Side-chain chemistry at an antibody interface with a SufE family protein

A surface that mixes acidic, basic and nonpolar side chains poses a difficult problem: a binder must cover the nonpolar groups while compensating each charge that it removes from water. The site examined here, on a SufE family protein from Balneatrix alpica, presented that problem to an antibody Fv. All structures and binding effects described below were computed, not measured.

Target sequence: MTAITQADALMQLRQHPWLEQSRATLLQPLMQANGWEGRYRELMRLGKELPALPATLLAQAEPIQGCESAVNWVYGLAEDQRFYCWLDGDARIIKGLLAILLLQVNGQPLAQLQTWDGAEDFAALQLERHLSPSRGNGLRLIRQRIQAAISELSQPS

Starting antibody: VH: EVQLVQSGAEVKKPGESLKISCQAFGYTFDDYDIEWIRQMPGQGLEWIGLIDPGISFTNYNENFKGQATLSADKSSSTAYLQWSSLKASDTAMYFCAREDQTFTGIGGLAYWGQGTMVTVSS VL: DVVMTQTPLSLPVTPGEPASISCTSGQSLVLRNGDTSLHWYLQKPGQSPKLLIYKVSNRASGVPDRFSGSGSGTDFTLKISRVEAEDVGVYFCSQDVDDTPTFGQGTKLEIK

Modelled complex:
């Protein structure tokens, strides 16, 4: 799937009301939650809010390889040189993790993403130590795939 | 196909404990929550709680904390509801349920077990 | 807990006629993404509940188009344009906007 064929779909995501709110605002309840139980509940709420992939895109979406839970996405570079993606997964907790990643990368200048590794918010929230091995491995694979996409889009044609 | 199969009906006396099962088929058990709901005879639905089997995380309705205990056995893909010190008012149909796949934005509980009738009488 | 109130609680209907069920929540069911976490279930006699409508107006798989949902904020309606014999059962509205999902009392639909 080429970045050009995904452009109209990614424009729908850019206009979503959820993304008009700042990352700091959307993550605030999670950052302020008390203990792991509180963070888990806020992560599940965040997962409910992740915009679902439109049905018209689902057949074109790329699966992220190696994840036990199904994770699909589309991505591209807009004319303003900003990276956009639409991530979706099977389970509410997985969707919460995907929402954190989406808020880190979506709409950012591609140049600023060159050193992105996705670890910061997860470390600050102490989430990785509470994930099952399957979920932790899946998160690592998702981060690596996004890093590869950023590198791919940075290459001269 | 996703299927949830519950253990059979039970007749109990007040003060006894309950343990009913919900065996999951057709999906990766560890990756999805199992939710429990009860329905007293002729009445509505009450959410009891949920369990994330992958990490054994539980969240309970405050009305049932101290009475209900949720657990899971990953090797058999089975969730359990335990109820301590049953009362006649705990007579109900008990259901396990799961949400649908999230790719289409579907909400709510799409998959339900067949229910387990629990009768508590002296 | 979010209180969910259904009216009517009993709904006798002549086959072929429309039916309407109201559901009111004690607080807004709107999430920050604009979705409204209001769902409808049908429990046919002797069966488990079945998801009928999710997020106010979206029909679950296999649900006939004679079923429709509408509403916003705190006031919601389920409509059946033409009731059939297979529609008999108890209808529940439900919210899952917060940590503790709650259900309406149920509306028993019967063929008269």

Residues were numbered sequentially along each chain, without an antibody numbering scheme. Each variant was made from, and compared with, the baseline, meaning the best design up to that point. Mutations were carried forward only where stated.

Light-chain Leu31Asp (CDR-L1) with Asp96Asn (CDR-L3) made predicted binding much weaker. The leucine had rested against target Lys48 and Glu49, while the original aspartate's backbone had hydrogen-bonded to Lys48. The variant could not be placed reliably, so repulsion between the new carboxylate and Glu49 remained conjecture.

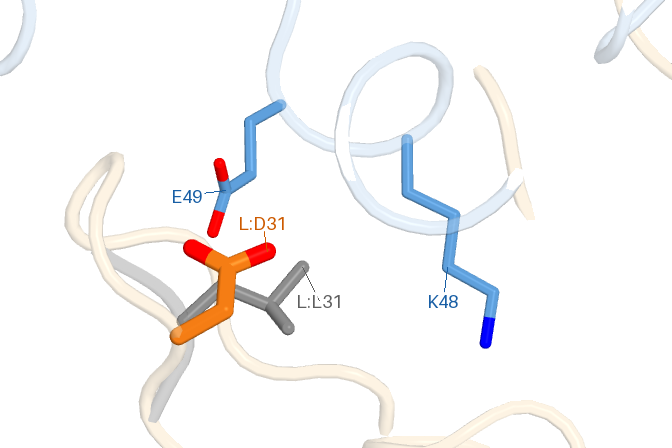
Light-chain Leu31Asp is overlaid on the earlier pose near target Lys48 and Glu49, with the old side chain gray, the new one orange and target residues blue. Throughout, dashed lines are the polar contacts of just the one model drawn; the discussion ignores those that don't recur across predictions.

Heavy-chain Leu50Ile (CDR-H2), combined with light-chain Asn33Lys (CDR-L1) and Asp99Tyr (CDR-L3), came out far behind in the prediction. The leucine had only grazed target Met44, but the asparagine had contacted Trp18 and Glu49, and the aspartate had formed salt bridges with Arg41 and Arg45. No dependable binding geometry emerged to show which change mattered.

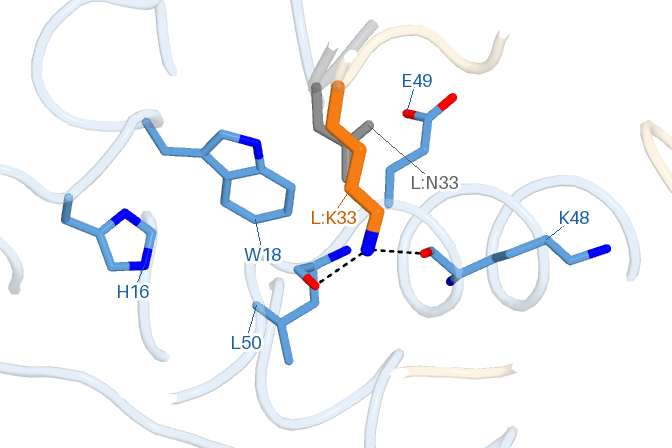
Light-chain Asn33Lys is shown with target Trp18, Lys48 and Glu49.

Light-chain Arg32Asp (CDR-L1) and Asp98Glu (CDR-L3) were predicted to destabilize the complex severely. The variant's placement was uncertain. Whereas light-chain Asp98 had been peripheral, the arginine had engaged target Gln21 and Leu26 and paired with Glu49, making its charge reversal the likelier cause.

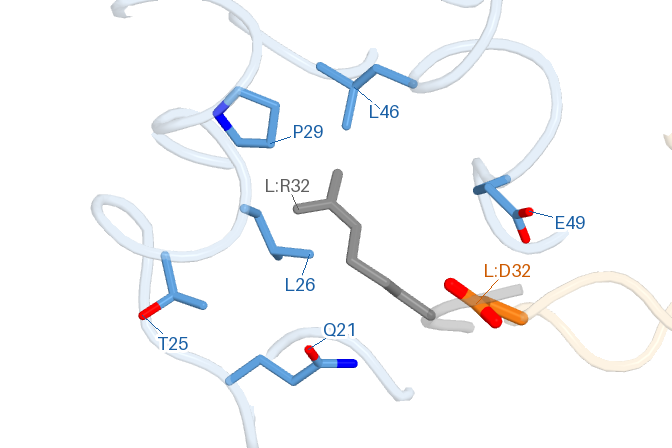
Light-chain Arg32Asp is shown with target Gln21, Leu26 and Glu49.

Light-chain Val97Gly (CDR-L3) left predicted binding essentially unchanged. Both residues merely brushed target Arg45 and Lys48, suggesting that the valine side chain contributed little.

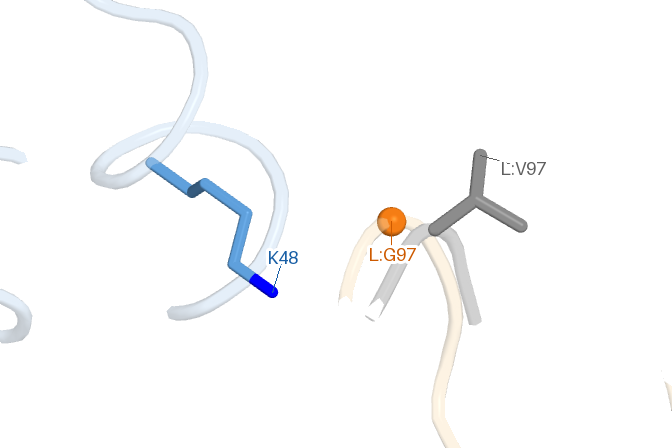
Light-chain Val97Gly appears beside target Lys48.

Heavy-chain Asp30Trp (CDR-H1) with Asn59Ser (CDR-H2) came out about level in the prediction. Tryptophan kept a backbone hydrogen bond to target Arg135, an interaction needing no particular side chain, and added a hydrogen bond to Glu68. Serine, like asparagine, made only glancing contact with target Arg41.

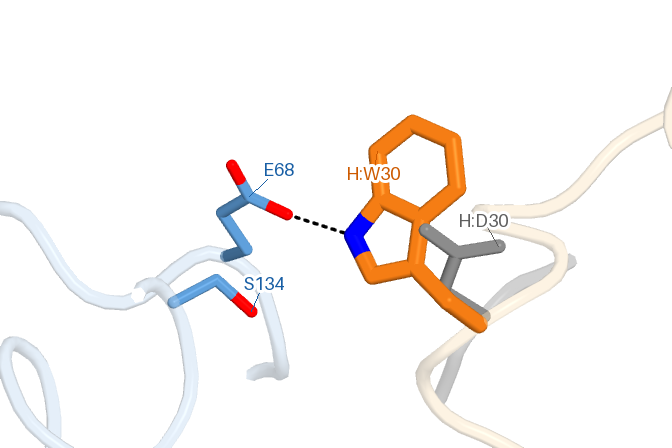
Heavy-chain Asp30Trp appears with target Glu68 and Ser134.

With heavy-chain Asp52Leu (CDR-H2), Gln101Met and Phe103Tyr (both CDR-H3), predicted binding was about the same. Leucine exchanged polar bonds to target Tyr40 and Arg135 for contact with Ile93, and methionine lay along target Asp90, Arg92 and Lys95. Tyrosine retained only target Leu58 from the phenylalanine's site, which also included Ala70, Asn72 and Asp88 through Asp90. Gains and losses may have cancelled.

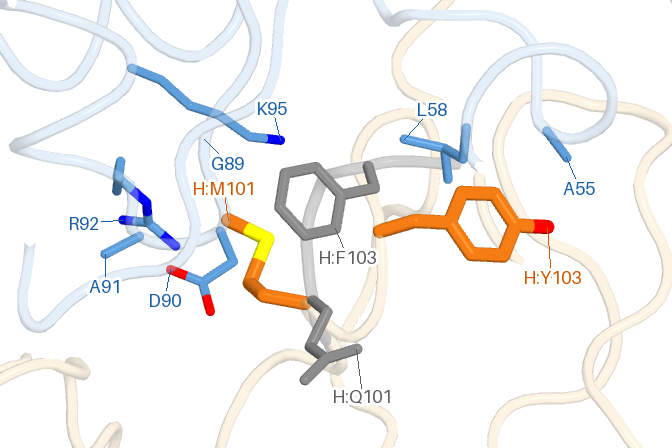
Heavy-chain Phe103Tyr and Gln101Met are shown with target Leu58, Asp90, Arg92 and Lys95.

Heavy-chain Phe103Leu and Gly105His, both in CDR-H3, had little net effect on predicted binding. The smaller leucine kept only target Asp88 and Gly89, whereas histidine reached Ala52 and hydrogen-bonded to Asp88 and Lys95, possibly offsetting the lost aromatic packing.

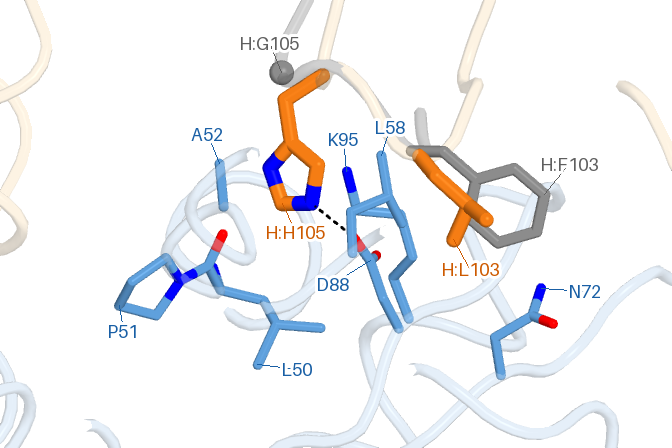
Heavy-chain Phe103Leu and Gly105His are shown with target Ala52, Leu58, Asp88 and Lys95.

Heavy-chain Phe57Leu (CDR-H2) and Phe103Arg, together with light-chain Arg32Ser, were predicted to diminish binding. Leucine preserved contact with target Glu37 and Tyr40 and added Arg41. The new arginine, however, abandoned most of the phenylalanine's site, and serine offered target Glu49 a hydrogen bond but no salt bridge. Either loss could have been responsible.

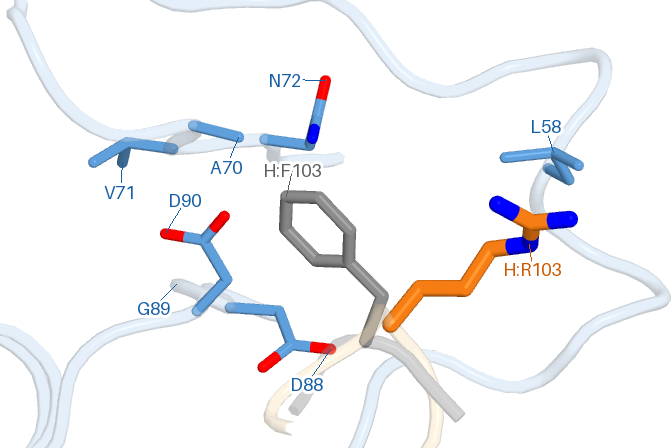
Heavy-chain Phe103Arg appears with target Leu58, Ala70, Asn72 and Asp88.

Heavy-chain Asp33Glu (CDR-H1) and Phe57Leu, with light-chain Asp99Leu, came out ahead in the prediction and entered the baseline. The longer glutamate reached target Met44 and Arg92, and heavy-chain Leu57 added Trp36 and Met44 to its neighbors. Light-chain Leu99 gave up the salt bridges to target Arg41 and Arg45 but lay against both, as well as Met44 and Arg92. All three mutations thus converged on the nonpolar methionine, and better coverage of it plausibly explained their joint benefit.

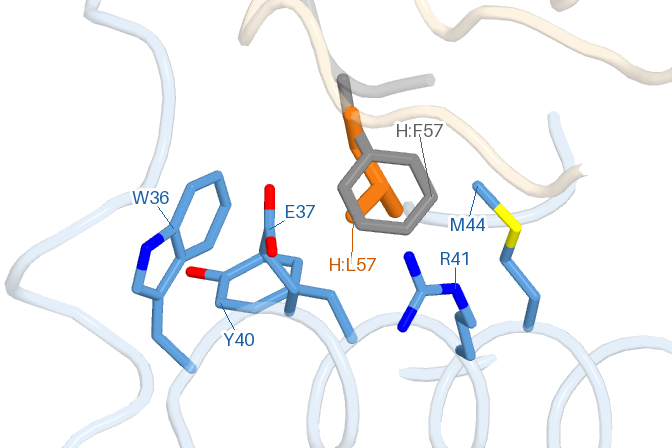
Heavy-chain Phe57Leu is shown with target Trp36, Glu37, Tyr40 and Met44.

Predicted binding was practically unchanged by heavy-chain Thr102Tyr (CDR-H3). Threonine had only skimmed target Gly89 and Asp90 in this baseline, while tyrosine covered Asp90 through Arg92 and Lys95. Heavy-chain Tyr32 and Ile55 lost contacts, perhaps balancing that gain.

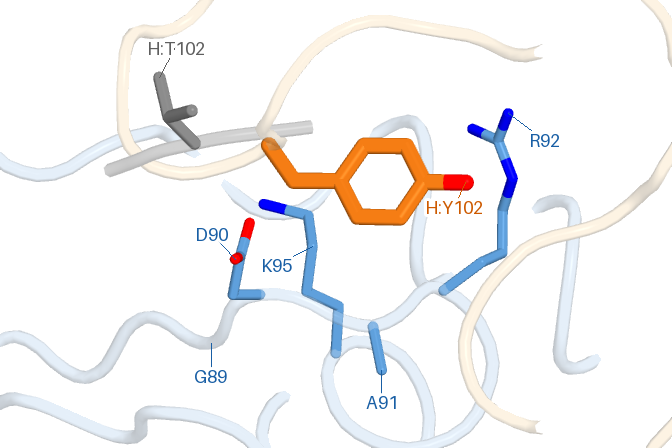
Heavy-chain Thr102Tyr appears with target Asp90, Ala91, Arg92 and Lys95.

Heavy-chain Ile55Arg (CDR-H2) with light-chain Ser37Asn (CDR-L1) sharply reduced predicted binding. Isoleucine had fitted against target Tyr40, Leu131 and Ser132; arginine kept Leu131 and shifted toward His130. The light-chain mutation removed only a faint contact with target Lys48, so introducing charge at a largely nonpolar patch seemed the likelier cost.

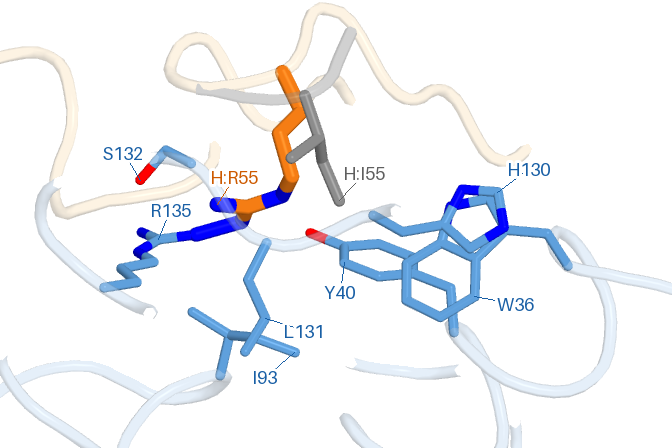
Heavy-chain Ile55Arg is shown with target Tyr40, His130 and Leu131.

Heavy-chain Asp31Gln (CDR-H1) was predicted to stabilize the complex and was carried forward. Aspartate had placed its negative charge close to target Glu68. Neutral glutamine settled against that glutamate while preserving hydrogen bonds to target Ser134 and Arg135, consistent with relief of electrostatic repulsion.

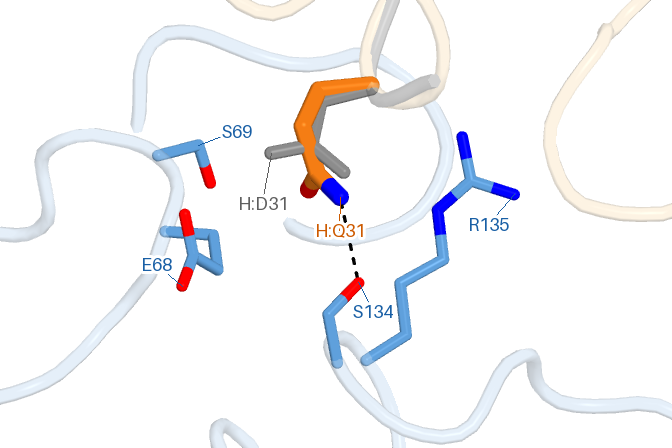
Heavy-chain Asp31Gln appears with target Glu68, Ser134 and Arg135.

After heavy-chain Asp30Ile and Phe103Tyr plus light-chain Leu31Phe, predicted binding was far weaker. Isoleucine kept the backbone bond to target Arg135, tyrosine gained hydrogen bonds to Ala70 and Asn72, and the light-chain phenylalanine spread from Lys48 onto Arg45 and Glu49. These local contacts did not explain the decline, although heavy-chain Gln31 lost its interactions with target Glu68, Ser134 and Arg135.

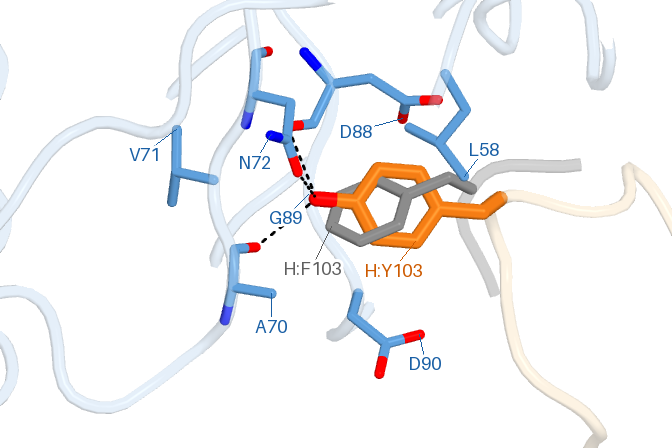
Heavy-chain Phe103Tyr is shown with target Leu58, Ala70 and Asn72.

Heavy-chain Asp52Leu with light-chain Leu31Lys was predicted to boost binding, and this variant became the baseline. The new leucine traded target Met44 and a salt bridge with Arg135 for nonpolar contact with Ile93. The lysine hydrogen-bonded to the backbone of target Lys48, where its predecessor had simply packed, and heavy-chain Glu99 gained a salt bridge to Lys48. Neither mutation could be credited alone, particularly as heavy-chain Asp52Leu had earlier appeared in a neutral combination.

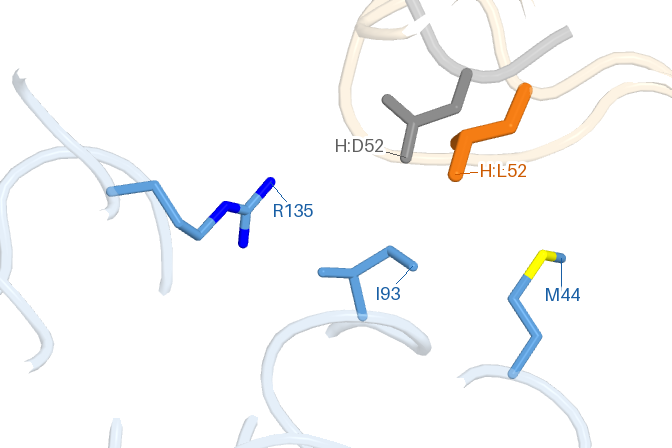
Heavy-chain Asp52Leu appears with target Met44, Ile93 and Arg135.

Heavy-chain Gln101Ser fell far behind in the prediction. Glutamine had lain against target Arg92, hydrogen-bonded to its backbone, and used its own backbone to bond with Lys95. Serine bonded to target Asp90 instead and was probably too short to maintain that arrangement; nearby heavy-chain Phe103 also lost contact with target Leu58.

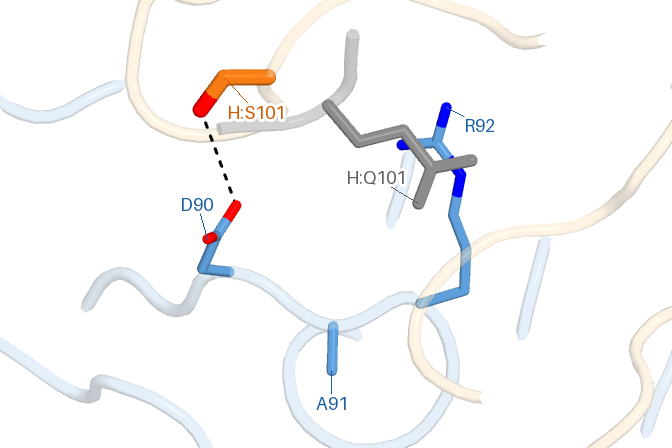
Heavy-chain Gln101Ser is shown with target Asp90, Ala91 and Arg92.

Light-chain Asn33Tyr greatly weakened predicted binding. Asparagine had sat against target Glu49 and Pro51, whereas tyrosine contacted Pro17 and Pro51. Light-chain Arg32 also lost its packing against target Glu49, and heavy-chain Gln101 its bond to target Lys95, suggesting that the bulky ring disturbed the wider fit.

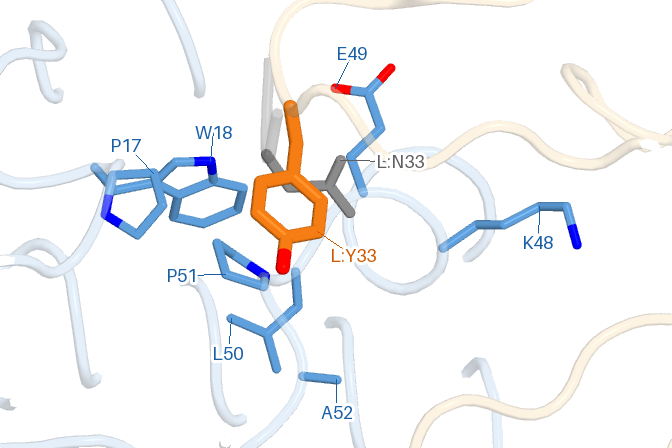
Light-chain Asn33Tyr appears with target Pro17, Glu49 and Pro51.

When heavy-chain Gln31His accompanied light-chain Asn33Tyr, predicted binding was reduced relative to the baseline. Histidine replaced a hydrogen bond to target Ser69 with packing against Glu68 and Arg135. Tyrosine now touched target Glu49 rather than Pro51, yet the same losses recurred at light-chain Arg32 and heavy-chain Gln101, again implicating the ring.

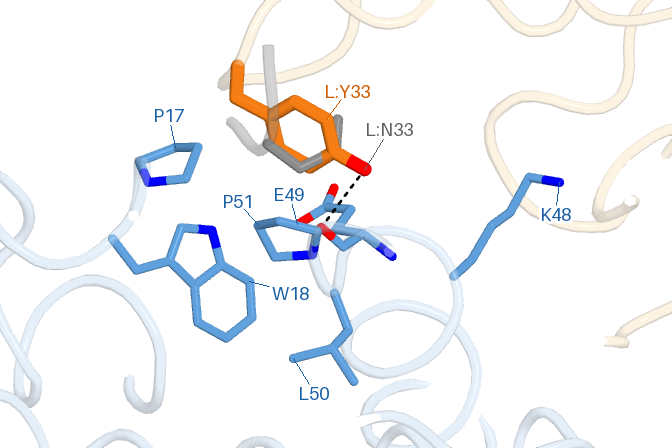
Light-chain Asn33Tyr is shown with target Trp18, Lys48, Glu49 and Pro51.

The best design overall carried heavy-chain Asp31Gln, Asp33Glu, Asp52Leu and Phe57Leu, with light-chain Leu31Lys and Asp99Leu. Its predicted binding was much stronger than that of the starting antibody, and its interface was modelled with confidence.

Final antibody: VH: EVQLVQSGAEVKKPGESLKISCQAFGYTFDQYEIEWIRQMPGQGLEWIGLILPGISLTNYNENFKGQATLSADKSSSTAYLQWSSLKASDTAMYFCAREDQTFTGIGGLAYWGQGTMVTVSS VL: DVVMTQTPLSLPVTPGEPASISCTSGQSLVKRNGDTSLHWYLQKPGQSPKLLIYKVSNRASGVPDRFSGSGSGTDFTLKISRVEAEDVGVYFCSQDVDLTPTFGQGTKLEIK

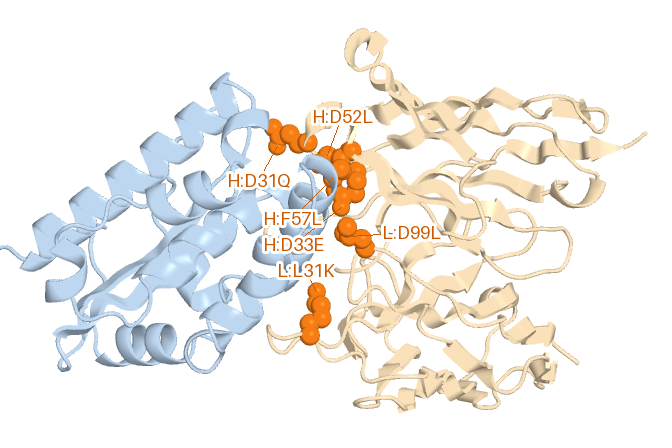
The final complex is shown with the target pale blue, the antibody pale orange and the mutated side chains as orange spheres.

Taken together, the predictions favored nonpolar side chains over target Trp36, Tyr40, Met44 and Ile93: leucine at heavy-chain positions 52 and 57 and light-chain position 99, each adopted in combination with other mutations, and isoleucine at heavy-chain position 55. Around this patch they favored complementary charges, with heavy-chain Glu33 and Glu99 facing target Arg92, light-chain Asp96 facing target Lys48, and light-chain Arg32 facing target Glu49. Glutamine suited heavy-chain position 31, near target Glu68, and heavy-chain position 101, against target Arg92. Heavy-chain Phe103 provided broad packing, and no variant replacing it came out ahead, while light-chain position 31 accommodated a lysine bonded to the target backbone.

The predictions disfavored an acid at heavy-chain position 31, a short serine at heavy-chain position 101, and a bulky replacement for light-chain Asn33. Less directly, because the evidence came from combined mutations, they also argued against acids at light-chain positions 31 and 32 and arginine at heavy-chain position 55. Additional contacts alone were no guarantee of stronger predicted binding.